The surface our binder covers is made of a helix near the target's N-terminus, the strand and loop leading into it, and a stretch at the C-terminus. The target is a DUF2007 domain-containing protein from Alphaproteobacteria, and the binder is an antibody Fv. The structures here are all models, so read every effect on binding as a prediction drawn from them.

Here is the target: MHTVLTTNDPVKLSYAQALLTDSGIESVVADGFTSVVEGSLGILPRRLMVLHEDGEAALGLLRDAGIVTP

And here is the starting design: VH: QVQLQQSGPGLVKPSQTLSLTCGISGDSINKRFSVWNWLRQSPSRGLEWLGRTFYLSSWLNDYAVSMKSRITINPDTSRNQFSLQLNSVTPEDTAVYYCARGGWSRKNPYIYAFDVWGRGTLVTVSS VL: QSVLTQPPSASGTPGQRVTISCSGSSSNIGTENVNWYQQVPGKPPKLLIYYNNRRPSGVSDRFSGSKSGTSASLAISGLQSEDEADYYCEAQDLKTTLFVFGGGTKLTVL

Predicted starting complex, target first:
């Protein structure tokens, strides 16, 4: 699995997932749980993940839509 | 052309509830991925995002962490408007309050930019 | 204190190019896109630049934005008297409140 977006914004996450689905790319949402030390934040970001083979295609779509930074 | 019309009282006493309404013309409040925000601006704090309401498969809210215990934002789909309630106000809540549209569209990729603003409402919290 | 840091003021003469900086961190500008707003006194903010460097319809190409690392910059070329306003940067933040703003820069045209 490959992470293509990390965000604490549910609207951005929902839109990104819809875009990938429309392009035939399967995705899953995981908690933004990282083992980096101090996840003492009140809000943890979530991760949008795709299969490794879909990683470059998914990132390309999300960049073209302005969801992730080029 | 989308416009936002704000209304509500400009003077509120300490410990009471601040209440404002934002009407929407030229757009629908329940349009998916469109987001309806409240912000405020004061000389001491500058611009602050307070929270938002939006419709995906149901109505949801996000609130600034500092405001969470006191703030409520409600949509009213029948009137195409949304409201702000801020409880237990103090003089530090004195500010110009704005409603604003945000969100994402394939036609206009204004990702989470506040692209349409109301005119602002000065709310003074004073005895 | 604002999460994003801007100089409190900037100035230039008509025809000059002026830049306004915005300094953030890895949790905001380092990972998220930057928006800029122009605020004329007595009016609400107006979206000027979004997605780091894009202009909404109706915004002059004299305004441009850029981002590098954890910093962003707004540039105004061919400065005009009507550019006298406050300018704010804004970004999403992964660690704190969802949206954070700069403290604003008052631009004076001399």
């Amino acid at each position: 699995m490959h992470t293509v977006l990390t965000t604490n914004d549910p609207v951005k996450l929902s839109y990104a997932q819809a875009l990938l689905t429309d392009s035939g790319i399967e995705s899953v949402v995981a908690d933004g749980f990282t083992s980096v030390v101090e996840g003492s934040l009140g809000i943890l970001p979530r991760r949008l993940m795709v299969l490794h083979e879909d990683g470059e295609a998914a990132l390309g779509l999300l960049r073209d839509a302005g969801i992730v930074t080029p | 052309q989308v416009q936002l019309q704000q209304s509500g009282p400009g003077l509120v006493k300490p410990s009471q509830t601040l209440s404002l309404t934002c009407g929407i013309s030229g757009d629908s409040i329940n349009k998916r991925f469109s987001v309806w925000n409240w912000l405020r601006q004061s000389p001491s704090r500058g611009l602050e995002w307070l929270g938002r309401t939006f419709y995906l498969s149901s109505w949801l809210n996000d609130y600034a962490v500092s405001m969470k215990s006191r703030i409520t934002i409600n949509p009213d789909t029948s009137r195409n408007q949304f409201s702000l309630q801020l409880n237990s106000v103090t003089p530090e809540d004195t500010a110009v309050y704005y409603c604003a549209r945000g969100g994402w569209s394939r036609k206009n990729p204004y990702i989470y930019a506040f692209d349409v603003w109301g005119r602002g409402t000065l709310v003074t919290v004073s005895s | 204190q604002s999460v994003l840091t801007q100089p409190p003021s900037a100035s230039g003469t008509p025809g000059q190019r002026v830049t306004i900086s915005c300094s953030g961190s890895s949790s905001n500008i380092g990972t998220e896109n930057v928006n800029w707003y122009q605020q004329v006194p007595g009016k609400p903010p107006k979206l000027l630049i979004y997605y780091n460097n894009r202009r909404p319809s109706g915004v002059s190409d004299r305004f441009s934005g850029s981002k590098s690392g954890t910093s962003a910059s707004l540039a105004i070329s061919g400065l005009q008297s009507e550019d006298e306003a406050d300018y704010y940067c804004e970004a999403q933040d992964l660690k704190t409140t969802l949206f954070v703003f700069g403290g604003g820069t008052k631009l004076t045209v001399l």

Numbering runs sequentially along each chain, without an antibody numbering scheme. Binder residues are marked heavy or light, and unmarked residues are the target's. Each trial edits the template, our best design so far, and is compared with it.

## Trial 1: The third loops

According to the structural model, heavy Tyr110→His + light Thr96→Val increases binding. Heavy Tyr110, in CDR-H3, has no lasting contact, whereas the histidine rests against Tyr15 and Ala65 and hydrogen-bonds to Tyr15. Light Val96 gives up a faint touch on Asn8, and heavy Tyr112 gains a hydrogen bond to Asp9. The smaller polar ring may fit better here, though we cannot separate the edits. Both enter the template.

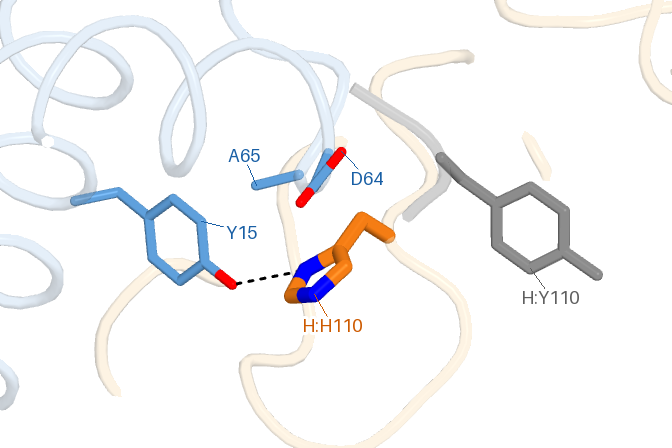
Heavy Tyr110→His near Tyr15, Asp64 and Ala65, with the old binder laid onto the new pose; in close-ups the old side chain is gray, the new one orange and the target's residues blue. Only one of the repeated predictions is pictured each time, with dashes for its possible hydrogen bonds; the text counts only contacts that most of the models share.

## Trial 2: Heavy 52 and 110

What we model next is heavy Arg52→Asn + heavy His110→Tyr, and it appears to impair binding. Heavy Arg52, in CDR-H2, forms a salt bridge with Asp9 that a short, neutral asparagine cannot replace. The restored tyrosine meets Ala65 but loses Tyr15. Either loss could matter, and the template stays.

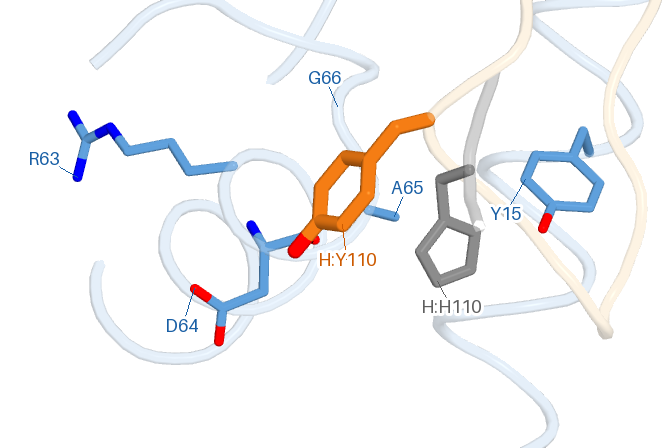
Heavy His110→Tyr, with Tyr15, Asp64 and Ala65.

## Trial 3: Light 51 and 92

So here's the deal with light Tyr51→Leu + light Gln92→Phe: it is predicted to bind far worse. In the template, light Tyr51 of CDR-L2 lies against Gly66, and light Gln92 of CDR-L3 hydrogen-bonds to Asp9 and Lys12. Phenylalanine cannot make those bonds, but the variant has no reliable placement on the target, so we cannot inspect new contacts. We discard it.

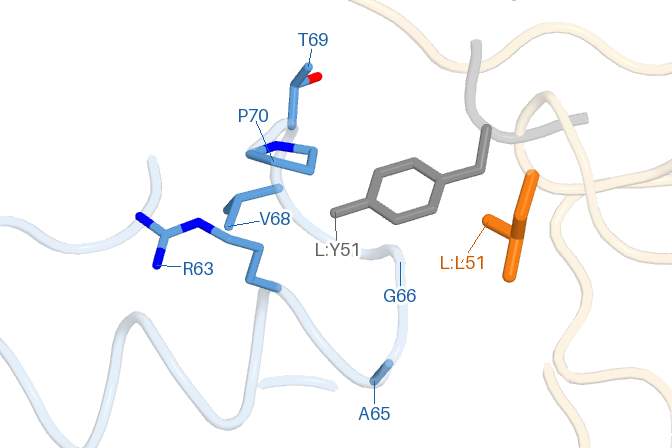
Light Tyr51→Leu, with Arg63, Gly66, Val68 and Pro70.

## Trial 4: Heavy 60 and light 95

With heavy Leu60→Gly + light Lys95→Tyr in place, predicted binding rises. Heavy position 60 stays out of contact. Light Lys95 only grazes Asn8, while the tyrosine reaches the target's Phe33 and Pro45, nonpolar rings that suit an aromatic partner. That plausibly helps, although neither edit is tested alone. Heavy Arg106 loses a salt bridge with Asp22, and heavy His110 its bond to Tyr15, so neither link looks essential. Both edits carry forward.

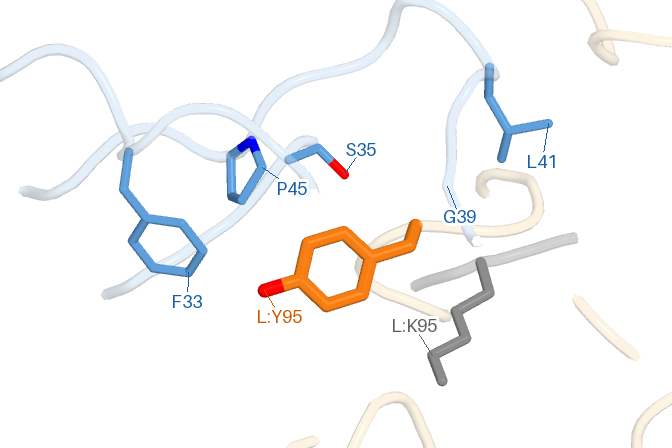
Light Lys95→Tyr, with the target's Phe33 and Pro45.

## Trial 5: Along CDR-H3

In the event of heavy Trp104→Ile + heavy Asn108→Leu + heavy Tyr112→Phe, predicted affinity stays about the same. Heavy Trp104 covers Lys12, Tyr15 and Ile67 and bonds to the Ala65 backbone; isoleucine keeps just Tyr15. Heavy Phe112 retains Lys12 but lacks the hydroxyl that bonds to Asp9, and heavy position 108 remains out of contact. Perhaps nonpolar replacements preserve enough of the fit. The template is unchanged.

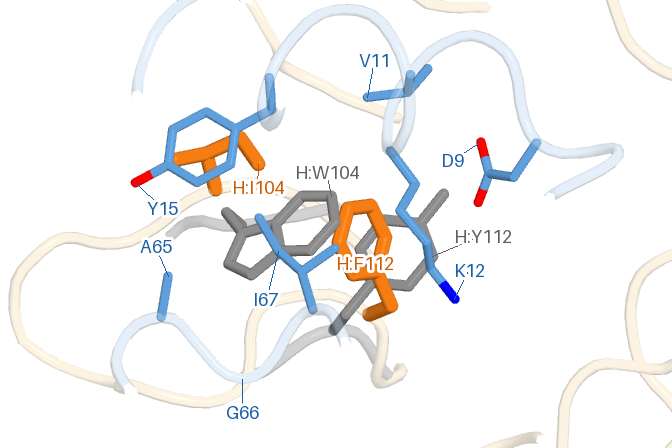
Heavy Trp104→Ile + heavy Tyr112→Phe, with Asp9, Lys12, Tyr15 and Ile67.

## Trial 6: Heavy 110 and light 92

Once heavy His110→Gln + light Gln92→Tyr is introduced, the binder is predicted to hold far more loosely. Heavy Gln110 loses the histidine's current bond to the Asp64 backbone. Light Tyr92 bonds to Asn8 in place of Asp9 and Lys12, and light Asp93 loses its backbone bond to Asn8. Glutamine's amide both donates and accepts hydrogen bonds, which probably suits that charged pair better than a bulky ring does. We keep the template.

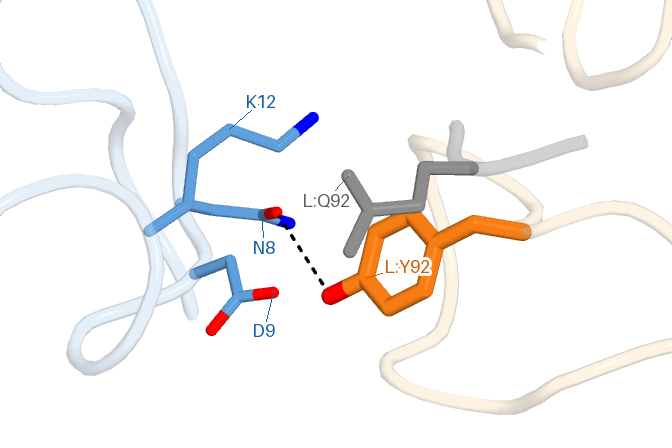
Light Gln92→Tyr, with Asn8, Asp9 and Lys12.

## Trial 7: Heavy 112 and light 51

According to the model, heavy Tyr112→Leu + light Tyr51→Glu leaves binding essentially unaffected. Heavy Leu112 loses Asp9 and only brushes Lys12. Light Glu51 keeps Gly66 but gives up Pro70 and the tyrosine's bonds to the Arg63 and Val68 backbones. Light Lys67 gains contact with Thr69, yet the contacts hardly explain why these losses cost so little. Neither edit is kept.

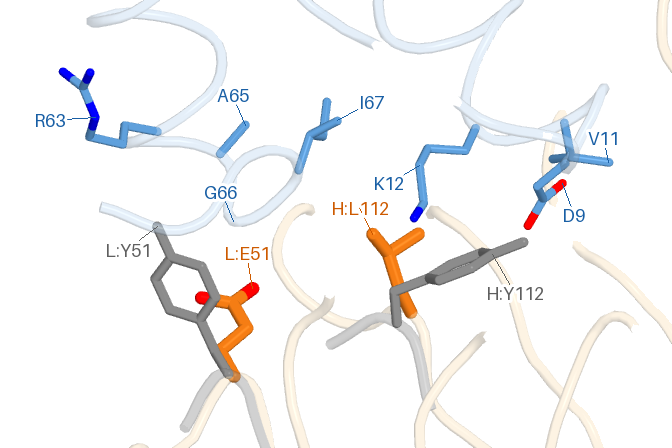
Light Tyr51→Glu + heavy Tyr112→Leu, with Asp9, Lys12, Arg63 and Gly66.

## Trial 8: CDR-H1 and CDR-L3

Here we model heavy Ile29→Val + heavy Lys31→Arg + light Phe99→Tyr, and it appears to enhance binding. None of the old residues has a persistent contact, and of the new ones only light Tyr99 approaches the target, skimming Asp9. Heavy Trp104 even loses Ile67. The contacts do not account for this gain, but all three edits join the template.

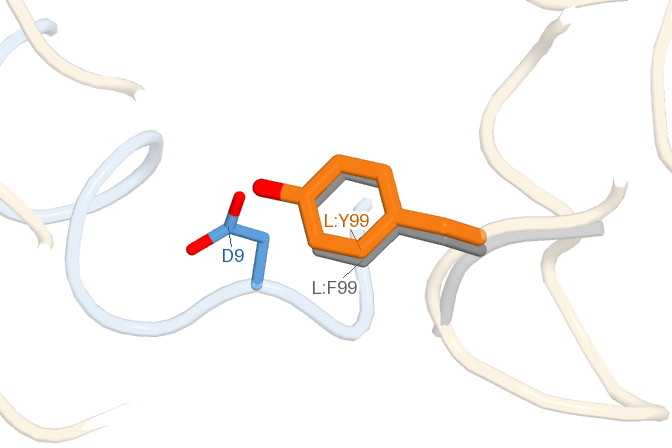
Light Phe99→Tyr, with Asp9.

## Trial 9: Light 98 and 99

Here's the story with light Leu98→Val + light Tyr99→Gln: it binds worse in the prediction. Light Leu98 spans Asn8 and Asp9, while the shorter valine reaches only Asp9. Light Gln99 loses the tyrosine's slight touch on Asp9. Thinner coverage of this target loop may be the cost, and the template stands.

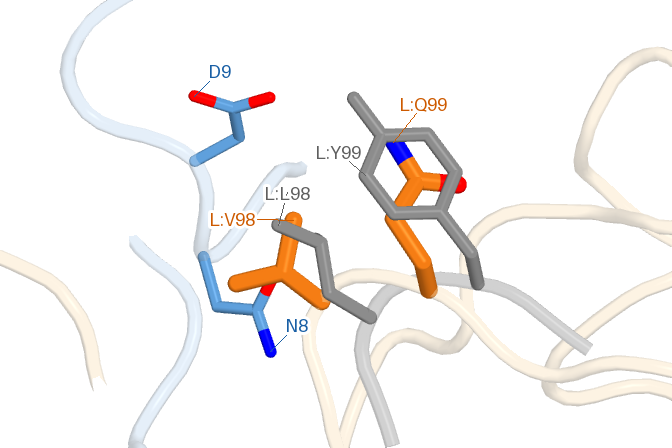
Light Leu98→Val + light Tyr99→Gln, with Asn8 and Asp9.

## Trial 10: Heavy 52 and light 98

With heavy Arg52→His + light Leu98→Arg in place, modeled binding falls. Histidine, shorter and mostly neutral, loses the salt bridge with Asp9. Light Arg98 keeps the leucine's contacts and adds hydrogen bonds to Asn8, without rescuing the pair. Both replacements of heavy Arg52 accompany a decline, which suggests its charge is useful. We keep the template.

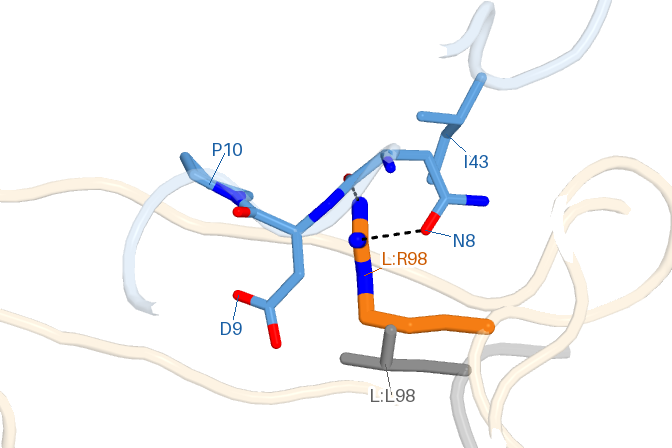
Light Leu98→Arg, with Asn8, Asp9 and Pro10.

## Trial 11: Facing the helix

Given heavy Val35→Ile + heavy Leu56→Phe + heavy Trp104→Glu, affinity is expected to drop sharply. Heavy Ile35 still meets Val11, and heavy Phe56 still meets Val11 and Ser14. Heavy Glu104, however, abandons the tryptophan's contacts with Val11, Lys12 and Tyr15. Since isoleucine is tolerated there in trial 5, a charge facing this largely nonpolar patch is the likely trouble. Nothing carries forward.

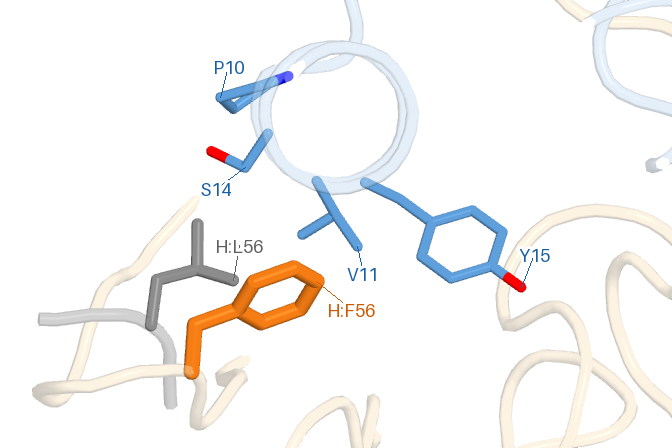
Heavy Leu56→Phe, with Val11, Ser14 and Tyr15.

## Trial 12: Within CDR-L1

Once we make light Thr31→Val + light Glu32→Asn, the binder is predicted to bind much as before. Light position 31 grazes Thr69 either way. Light Asn32 gives up the glutamate's salt bridge with Lys12, while heavy Phe33 gains Val11. The bridge seems dispensable here, perhaps because water competes well for such charges. The template remains.

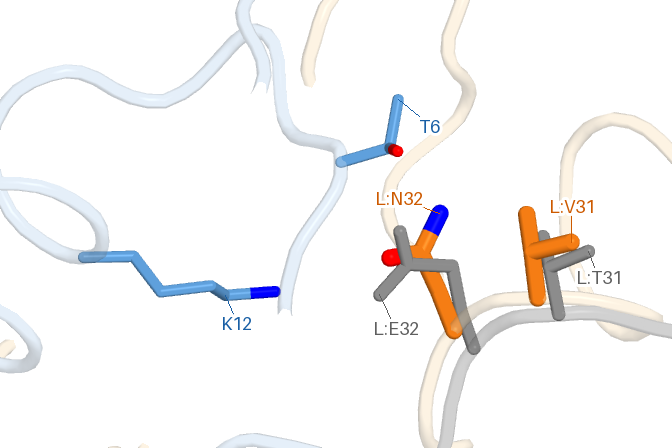
Light Glu32→Asn + light Thr31→Val, with Thr6 and Lys12.

## Trial 13: Heavy 104 and light 93

According to the model, heavy Trp104→Asp + light Asp93→Leu greatly decreases binding. Like glutamate, aspartate at heavy 104 loses Val11, Lys12 and Tyr15. Light Leu93 loses the backbone bond to Asn8, though light Tyr95 picks one up, and light Asn33 and light Lys67 slip from Thr69. Again an acid seems a poor match for the helix, although the other edit may contribute. We set the pair aside.

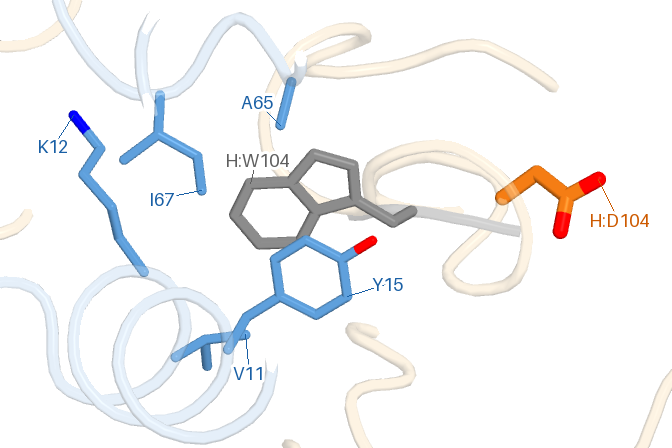
Heavy Trp104→Asp, with Val11, Lys12 and Tyr15.

## Trial 14: Light 95 and 98

This time we model light Tyr95→Phe + light Leu98→Arg, and it appears to weaken binding. Light Phe95 keeps the tyrosine's contact with Pro45. Light Arg98 again hydrogen-bonds to Asn8, but packs only against Asp9, and light Asn33 loses its close fit with Thr69. Both variants carrying this arginine decline, so its new bonds may not repay the cost of confining a flexible, charged side chain. The template holds.

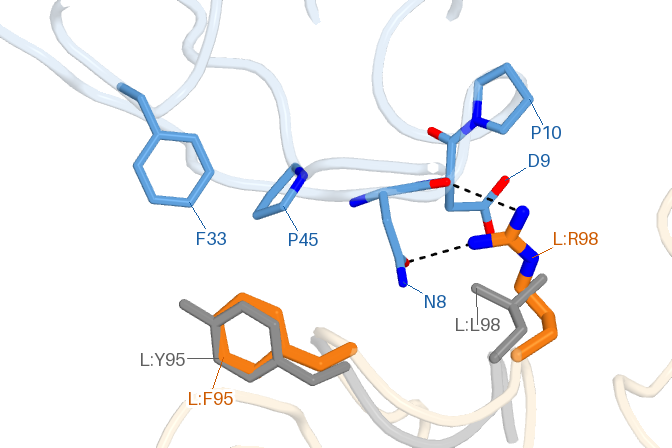
Light Leu98→Arg + light Tyr95→Phe, with Asn8, Asp9 and Pro45.

## Trial 15: Heavy 33 and light 52

Here's how heavy Phe33→Gly + light Asn52→Gln fares: its predicted binding is far worse. Heavy Phe33, in CDR-H1, lies across Ser14, Tyr15 and Ala18, whereas glycine merely skims Val11. Light position 52 is marginal before and after. Heavy Ile111 gains Lys12 and Tyr15, but apparently cannot make up for the missing ring. We keep the template.

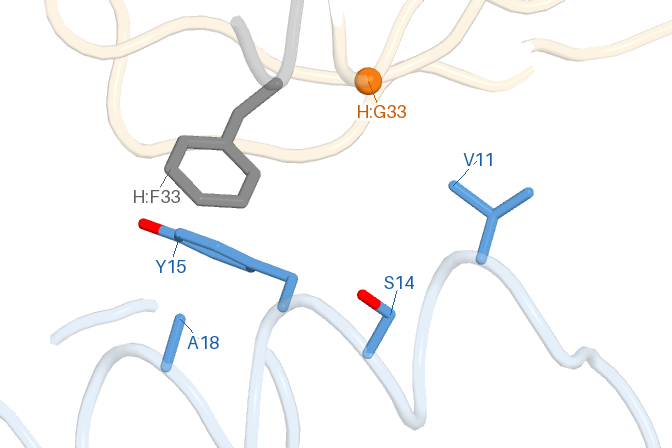
Heavy Phe33→Gly, with Val11, Ser14, Tyr15 and Ala18.

## Trial 16: Helix and tail

With heavy Phe33→Leu + heavy Leu56→Trp + light Tyr51→Asn in place, computed binding falls steeply. Heavy Leu33 retains only Tyr15, and heavy Trp56 trades Val11 for Tyr15. Light Asn51 loses Pro70 and the backbone bonds to Arg63 and Val68. Disturbing helix and tail together probably outweighs the new bonds from heavy His110 and light Asn52. These edits are dropped.

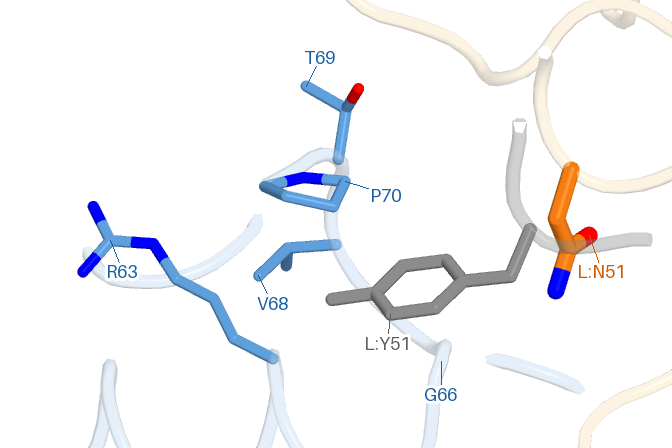
Light Tyr51→Asn, with Arg63, Gly66, Val68 and Pro70.

## Trial 17: Across three loops

In the event of heavy Phe54→Leu + light Tyr51→Glu + light Leu98→His, modeled affinity decreases greatly. Heavy Leu54 keeps Val11 but loses Pro10, light His98 keeps Asn8 but loses Asp9, and light Glu51 again retains only Gly66. That glutamate is tolerated in trial 7, so the other edits, or the accumulated losses, are the likelier cause. The template stays.

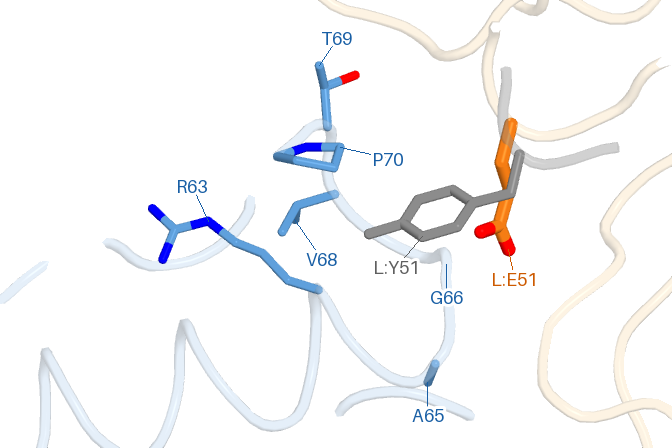
Light Tyr51→Glu, with Arg63, Gly66, Val68 and Pro70.

## Trial 18: Both first loops and CDR-L3

Once heavy Phe33→Gln + light Asn33→Arg + light Leu94→Lys is introduced, the binder is expected to bind much more loosely. Heavy Gln33 leaves the helix, and light Arg33 loses the asparagine's bonds to Thr69 and the Gly66 backbone. Light Lys94 keeps its backbone bond to Asn8 and adds a bond to the Thr6 backbone. The missing aromatic ring is again a suspect, though never isolated. We reject the variant.

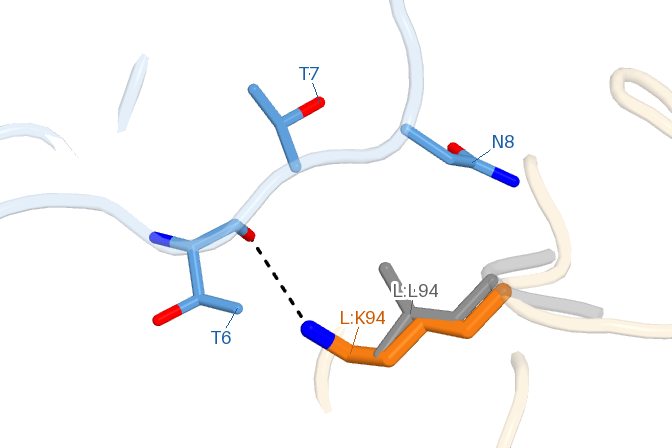
Light Leu94→Lys, with Thr6, Thr7 and Asn8.

## Where we end up

The best design is the template from trial 8, carrying heavy Ile29→Val + heavy Lys31→Arg + heavy Leu60→Gly + heavy Tyr110→His + light Lys95→Tyr + light Thr96→Val + light Phe99→Tyr. It is predicted to bind far better than the start, with moderate confidence in the modeled interface.

Here is its sequence: VH: QVQLQQSGPGLVKPSQTLSLTCGISGDSVNRRFSVWNWLRQSPSRGLEWLGRTFYLSSWGNDYAVSMKSRITINPDTSRNQFSLQLNSVTPEDTAVYYCARGGWSRKNPHIYAFDVWGRGTLVTVSS VL: QSVLTQPPSASGTPGQRVTISCSGSSSNIGTENVNWYQQVPGKPPKLLIYYNNRRPSGVSDRFSGSKSGTSASLAISGLQSEDEADYYCEAQDLYVTLYVFGGGTKLTVL

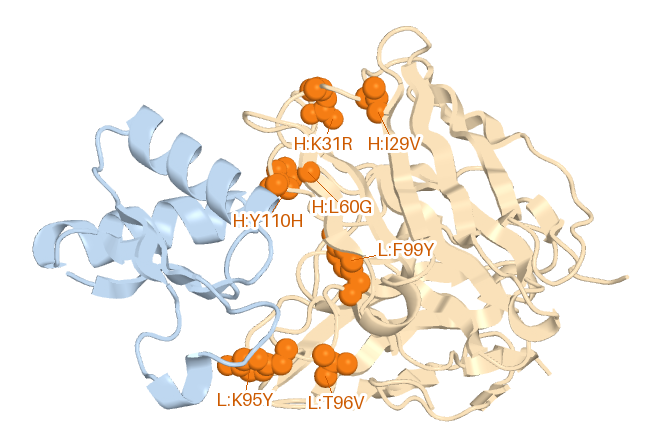
The final complex, with the target pale blue, the binder pale orange and side chains that differ from the start as orange spheres.

So what does this target want? Every trial combines edits, which makes single-position preferences inferences. Over the helix from Pro10 to Ala18, the predictions favor nonpolar cover: phenylalanine at heavy 33 and 54, valine at heavy 35, leucine at heavy 56, and tryptophan, or possibly isoleucine, at heavy 104.

Around Asn8, Asp9 and Lys12, they favor heavy Arg52 for its charge, light Gln92 for its amide, light Leu98 for its fit, and backbone bonds from light 93 and 94. At the edges, they favor tyrosine at light 95 against Pro45 and histidine at heavy 110. Light Asn33 and light Tyr51 supply hydrogen bonds to the tail, though the tyrosine can be lost in at least one setting, as can the salt bridge from light Glu32.

The predictions argue against acids at heavy 104, removing the ring at heavy 33, aromatics at light 92, and replacing heavy Arg52. They also warn against arginine at light 98, where extra hydrogen bonds come with weaker predicted binding.